# Single edits to a nanobody modelled against a DUF1330 protein

The target is a DUF1330 domain-containing protein from Alphaproteobacteria.

Target sequence: MAKGYWIGRVDVSDPEGYKEYVAANAAVFRKYGARFLVRGGAFESPEGQSRSRNVVLEFADYATALACYHSPEYQAAKALRDGRSEADMLIIEGYDGPQPG

Starting nanobody, numbered sequentially rather than by an antibody scheme: ELQLVESGGGLVQAGGSLTVSCAASGFTFRYQIVGWSRQAPGKERELVAMIITRGYIKYADTVEGRFTISRDNAKNTLYLQMNSLKPEDTAMYYCVAKLGDILDDDPDKHTYWGQGTQVTVSG

In silico complex, binder last:
């Protein structure tokens, strides 16, 4: 069964203020069963455009990933990062098919 | 592995200008938080300028209006243009790149420093 994912690319202009959003999103992510696979890890971006902080969250399925984002609880947490960051957020279904080789 | 190599330091008269540069090798840095710090003799290292995000740059109060940080992604190079130099700007200038999570409480985690380039302002 395919998982669901958030792929987030974020520029954080106010790191201390952004931590309020991080604190608020923890309960929401716990409620929806989210797991961080990537959380601000060291990165190289040799091609295209990117941002300075990158995250990947895993959910049980695509419907759960969508429900988390659109939930009133997440939207309330998201408001805490207004004026403190700029984000490109992608919610996407995982691949459960054969791997190369 | 990432190497940061500063160049362009030297002796300059007070009121003069100088550009130092930092070339990265073994790594393409384009969206990491990058900047310059300096250390004068007998003093603690101090932040000079940092590119935090696209379009958001922070300068130390002591250099604001005189120094300009910029990045050339095609050359994988960071610059510091220093104008109206004062004897107080005399220091070893270090390039810094933060590849890790800016929200991490460990400021040294995945933070890389060059070996420095000496700037000496006489007069």
């Amino acid at each position: 069964m395919a998982k669901g994912y958030w792929i987030g690319r974020v520029d954080v202009s106010d790191p201390e203020g952004y931590k309020e959003y991080v604190a608020a999103n923890a309960a929401v992510f716990r409620k929806y069963g989210a797991r961080f696979l990537v959380r601000g890890g060291a990165f190289e971006s040799p091609e295209g455009q990117s941002r300075s902080r990158n995250v990947v969250l895993e959910f049980a399925d695509y419907a759960t990933a969508l429900a988390c984002y659109h939930s009133p609880e997440y939207q309330a947490a998201k408001a805490l990062r207004d004026g403190r960051s700029e984000a490109d957020m992608l919610i996407i279904e995982g691949y459960d098919g054969p791997q190369p080789g | 592995e990432l190497q940061l190599v500063e160049s362009g330091g030297g002796l300059v008269q007070a009121g003069g200008s100088l550009t130092v540069s930092c070339a990265a090798s073994g790594f393409t840095f384009r969206y990491q938080i990058v900047g310059w710090s300096r250390q004068a003799p007998g003093k603690e290292r101090e932040l000079v300028a940092m590119i935090i995000t696209r379009g958001y740059i922070k300068y130390a109060d002591t250099v604001e209006g005189r120094f300009t940080i910029s990045r050339d992604n095609a050359k994988n190079t960071l610059y510091l243009q220093m104008n109206s130099l004062k004897p107080e700007d005399t220091a070893m200038y270090y390039c810094v790149a933060k590849l890790g999570d800016i929200l991490d409480d460990d400021p040294d985690k995945h933070t890389y420093w060059g070996q420095g380039t000496q700037v000496t302002v006489s007069g």

All structures and changes in binding described here are computed predictions, not measurements.

## 1. Q32Y

The starting nanobody is the first reference. Its CDR1 residue Q32 lies against target F43 and hydrogen-bonds to that residue's backbone. The predicted outcome of Q32Y is a loss of binding. The design has no reliable pose, but a rigid ring probably cannot reproduce glutamine's hydrogen bond in the same space.

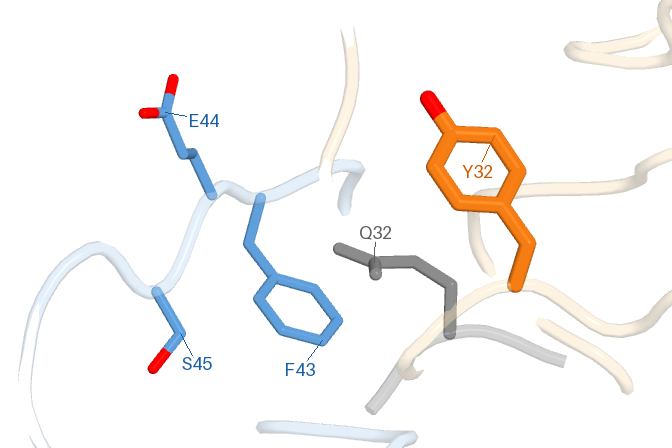
Q32Y beside target F43, E44 and S45, with the old side chain gray, the new one orange and target residues blue. The close-ups each come from a single predicted structure, whose polar contacts are dashed; the description keeps to bonds found in a majority of the models.

## 2. D101I

In CDR3, D101 pairs backbone to backbone with target G40, rests against it and target R53, and forms a salt bridge with the arginine. The prediction for D101I is that binding deteriorates. No dependable pose emerges; the likely cost is the negative charge that complements R53.

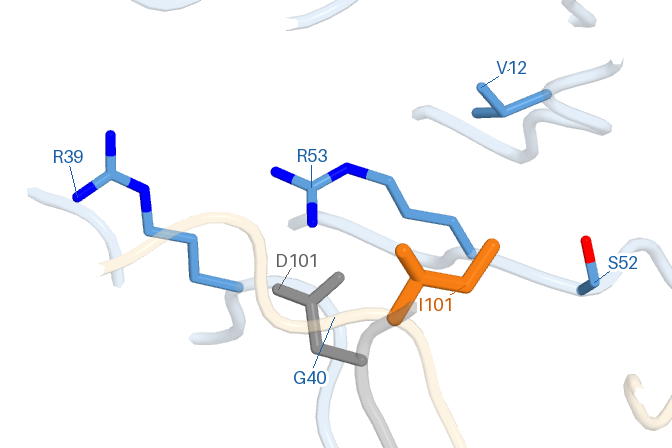
D101I among target V12, R39, G40, S52 and R53.

## 3. R30K

R30 of CDR1 hydrogen-bonds to the target backbone at P46 and G48. With R30K applied, binding is expected to be maintained, and the reference stands. Lysine keeps only the G48 bond, and binder D105 loses its salt bridge to target K19, suggesting that neither lost contact is essential.

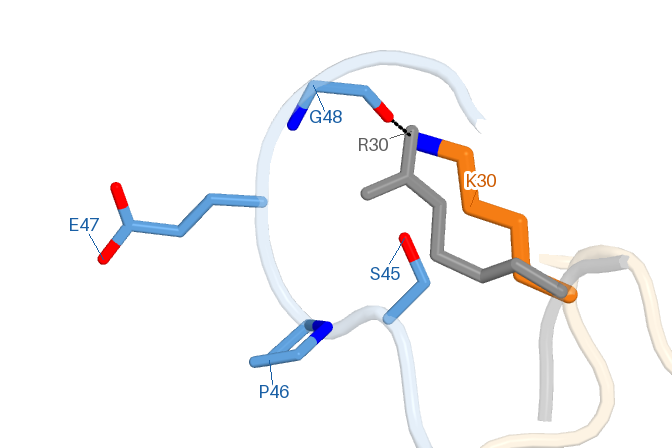
R30K beside target S45, P46, E47 and G48.

## 4. Y31F

Binder Y31 hydrogen-bonds to the backbone of target G48 and leans on Q49 and S50. Within the binding region, Y31F has a neutral predicted influence and is not retained. Phenylalanine loses the hydrogen bond but touches target F43, S45, Q49 and S50, while binder R30 gains a bond to the S45 backbone. These additions may offset the missing hydroxyl.

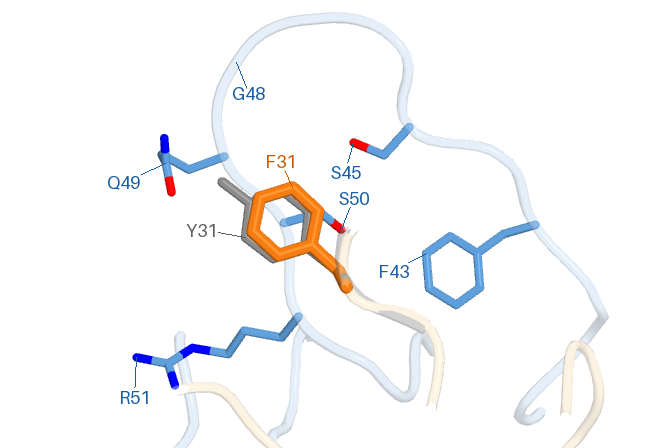
Y31F among target F43, S45, G48, Q49, S50 and R51.

## 5. T53E

T53, in CDR2, sits against target D11. For this binder, T53E is predicted to hinder binding. The design cannot be placed with confidence, plausibly because a longer, acidic side chain both crowds the site and repels D11.

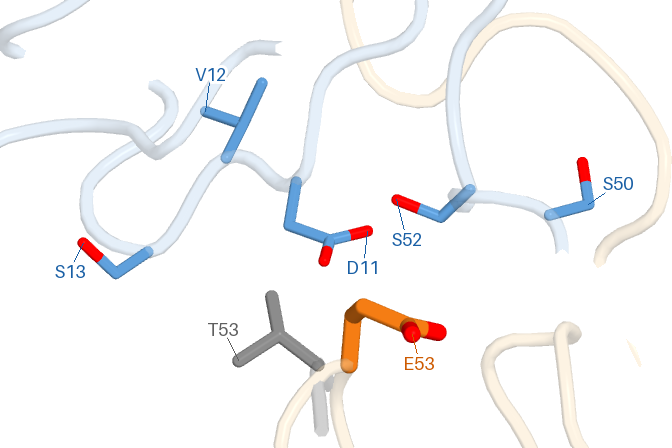
T53E near target D11, V12, S13, S50 and S52.

## 6. F27T

The binder is altered by F27T, replacing a CDR1 ring that rests on target E44. Its modelled grip stays about as it was, and the reference is unchanged. Threonine hydrogen-bonds to E44, perhaps offsetting losses elsewhere: binder T28 and R30 give up hydrogen bonds to target E44 and P46, respectively, and binder R54 its salt bridge to target D11.

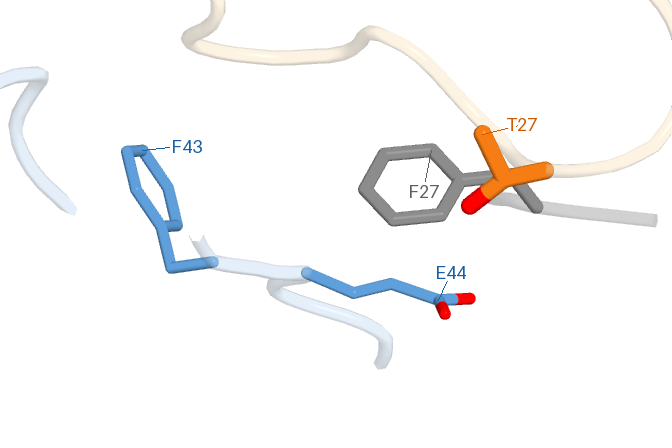
F27T beside target F43 and E44.

## 7. T53S

This edit removes a methyl group from binder T53, the neighbor of target D11. The computed outcome of T53S is no real change in binding, so threonine stays. Serine still contacts D11, implying that the methyl contributes little.

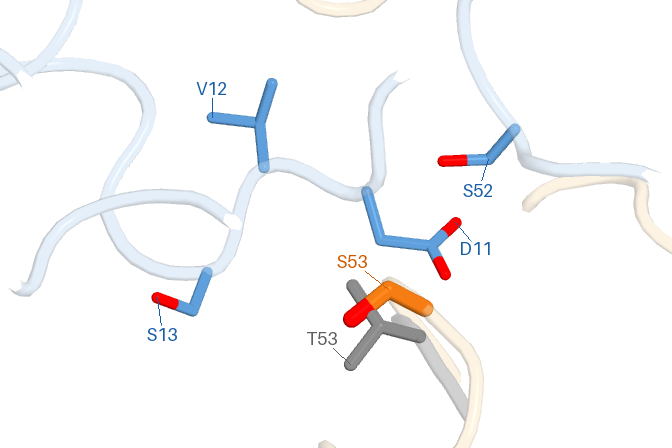
T53S near target D11, V12, S13 and S52.

## 8. L103N

L103 of CDR3 nestles against the target's helical residues P15, Y18 and K19 and its strand residue R53. For L103N, the takeaway is that predicted binding deteriorates sharply. There is no trustworthy pose, but a polar amide is probably a poor substitute for leucine against these rings and aliphatic stems.

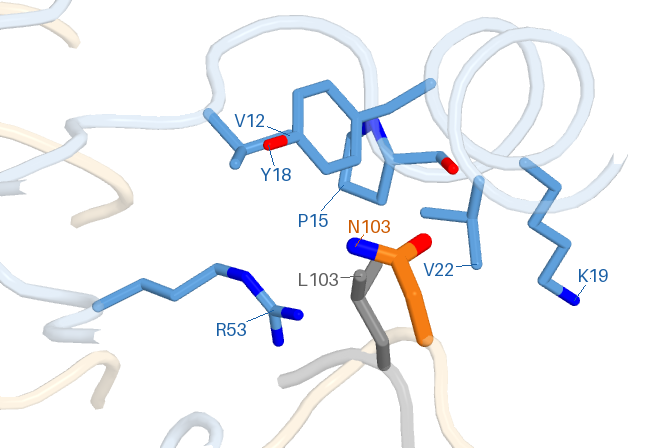
L103N among target V12, P15, Y18, K19, V22 and R53.

## 9. L103Y

The same leucine, lodged between the target helix and target R53, now becomes aromatic. With L103Y applied, binding is expected to be reduced, though less severely than with asparagine. The pose is again uncertain. Together, the two designs suggest a site that prefers a nonpolar side chain of leucine's size and shape.

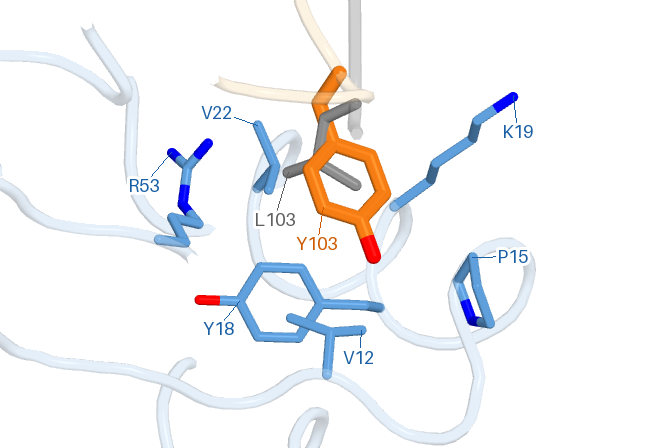
L103Y among target V12, P15, Y18, K19, V22 and R53.

## 10. G100N

Binder G100 only grazes target G40 and A42. Within CDR3, G100N is predicted to disfavor binding. No convincing pose results. Glycine may matter because it leaves room or permits a backbone turn that positions its neighbors.

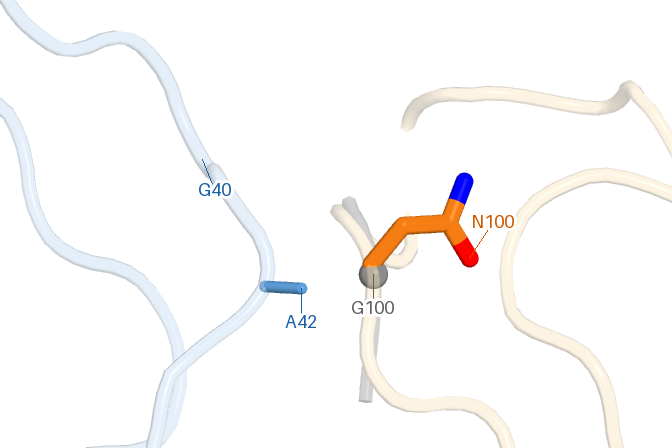
G100N beside target G40 and A42.

## 11. L99D

In CDR3, L99 makes only glancing contact with target G41, A42 and F43. For this binder, L99D is modelled as binding-neutral and is not kept. Aspartate merely brushes A42, so this side chain seems to matter little in this pose. Elsewhere, binder Y31 adds contacts with target S45 and S50, and binder T53 with target V12, while binder T28, R30 and Q32 lose hydrogen bonds.

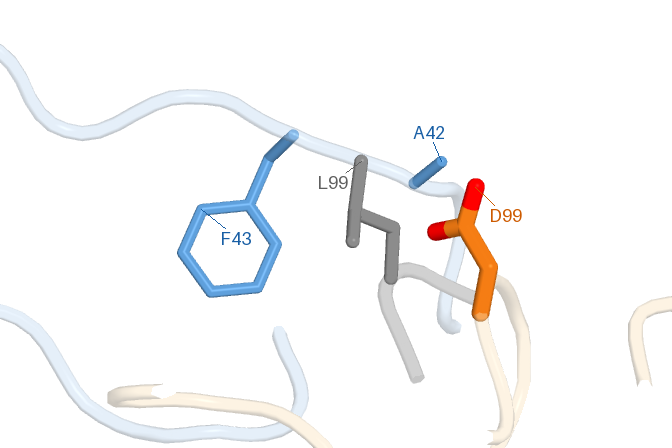
L99D beside target A42 and F43.

## 12. I102Y

The binder is altered by I102Y, at a CDR3 position that touches target P15. Its predicted grip is thereby tightened, and this design becomes the reference.

Tyrosine lies on target G41 and A42 instead, hydrogen-bonds to the A42 backbone and pairs its own backbone with G40. Binder L99 now rests on target A42 and forms a backbone hydrogen bond with F43, and binder D104 reaches target R39. Fuller engagement of this target loop apparently outweighs the losses: the packing of binder D101 and L103 against target G40 and P15, respectively, and the salt bridge from binder D105 to target K19.

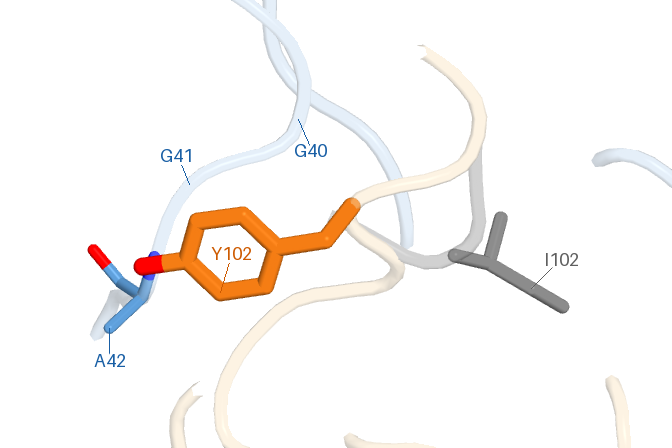
I102Y beside target G40, G41 and A42, with the old binder laid onto the new pose.

## 13. T53G

With Y102 in place, this edit removes the side chain of binder T53, which contacts target D11. The predicted outcome of T53G is a large gain in binding, making T53G/I102Y the reference.

Glycine itself scarcely meets target D11 and S52. However, binder I33 now settles on S52, and binder R54 hydrogen-bonds through its backbone to D11 and also bonds to the backbone of target S50. Binder F27 and T28 lose contacts with target E44. Glycine probably allows a closer approach or a backbone shape that threonine, serine and glutamate hinder, although the last two are examined only without Y102.

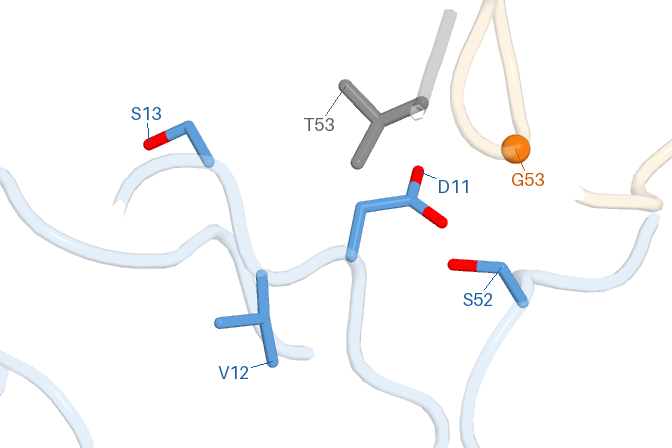
T53G near target D11, V12, S13 and S52.

## 14. Q32Y

Q32Y is now made in the updated reference, where binder Q32 still touches target F43 and bonds to its backbone. The prediction is that binding deteriorates greatly. Once more no reliable pose forms, supporting the inference that glutamine's fit matters in both backgrounds.

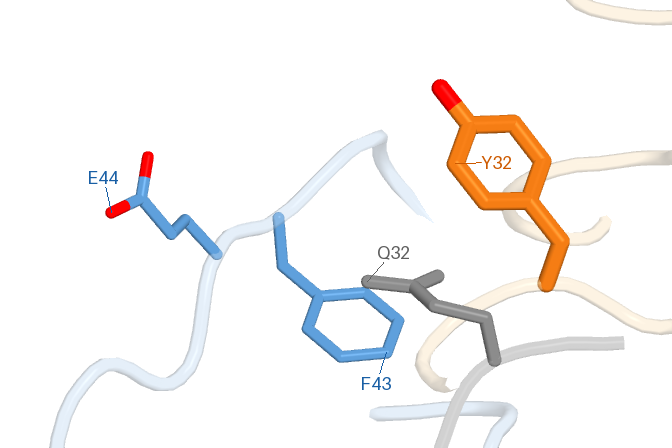
Q32Y beside target F43 and E44.

## 15. L99F

In the reference, binder L99 contacts target A42 and pairs with the F43 backbone. With L99F applied, binding is expected to be greatly reduced. Phenylalanine keeps the A42 contact but not the hydrogen bond. Binder Y102 loses its hold on target G40 and G41, binder D101 shifts its packing from target R53 to G40, and binder L103 regains target P15. The ring's bulk probably displaces CDR3; the tolerated aspartate of design 11 is smaller and sits in a pose where this position is hardly engaged.

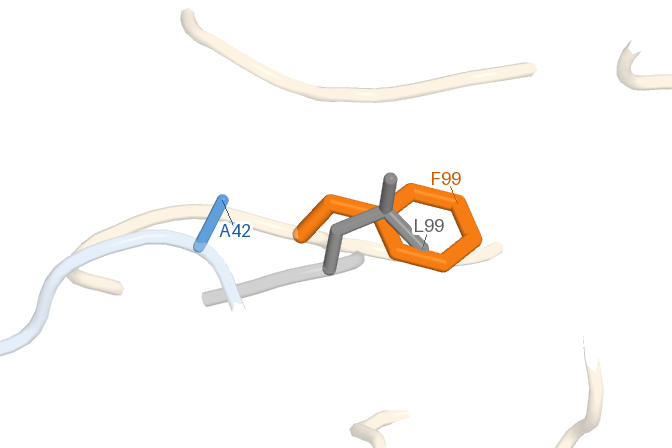
L99F beside target A42.

## 16. Y102I

This edit restores isoleucine at binder position 102, where tyrosine engages target G40, G41 and A42. Within the binding region, Y102I is predicted to disfavor binding, so tyrosine stays. Isoleucine returns to target P15, and binder D101 and L103 recover their earlier packing. However, binder L99 no longer rests on target A42, and binder D104 loses its packing and salt bridge with target R39. Tyrosine thus appears to organize CDR3 with or without G53.

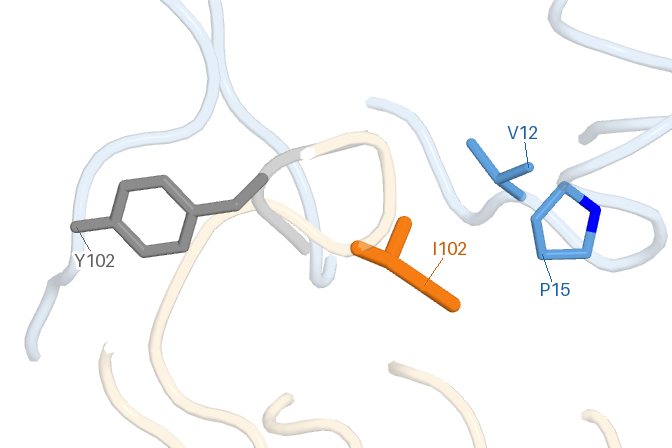
Y102I near target V12 and P15, with the old binder laid onto the new pose.

## What the target wants from a binder

The best design is T53G/I102Y. It is predicted to bind far better than the start, with moderate confidence in its modelled interface.

Final sequence: ELQLVESGGGLVQAGGSLTVSCAASGFTFRYQIVGWSRQAPGKERELVAMIIGRGYIKYADTVEGRFTISRDNAKNTLYLQMNSLKPEDTAMYYCVAKLGDYLDDDPDKHTYWGQGTQVTVSG

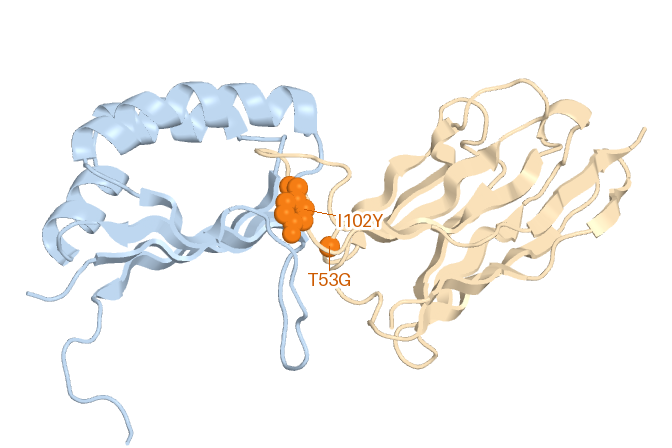
The final complex, with the target pale blue, the binder pale orange and the edits T53G/I102Y as orange spheres.

The predictions favor a binder that follows the target's G40–F43 loop and hydrogen-bonds to its backbone, using glutamine at 32, leucine at 99, aspartate at 101 and tyrosine at 102. Acidic binder residues D101 and D104 complement target R53, with D104 also pairing with target R39, while position 103 favors a medium-sized aliphatic side chain against the target helix. In CDR2, glycine at 53 appears to let binder I33 and R54 engage, the latter forming a salt bridge with target D88. Binder position 31 accepts tyrosine or phenylalanine, and 27 and 30 tolerate the edits examined, at least in the starting background.

The predictions argue against aromatic bulk at binder positions 32, 99 and 103, asparagine at 100 or 103, glutamate at 53, and replacing the charge at 101 with a hydrophobic side chain.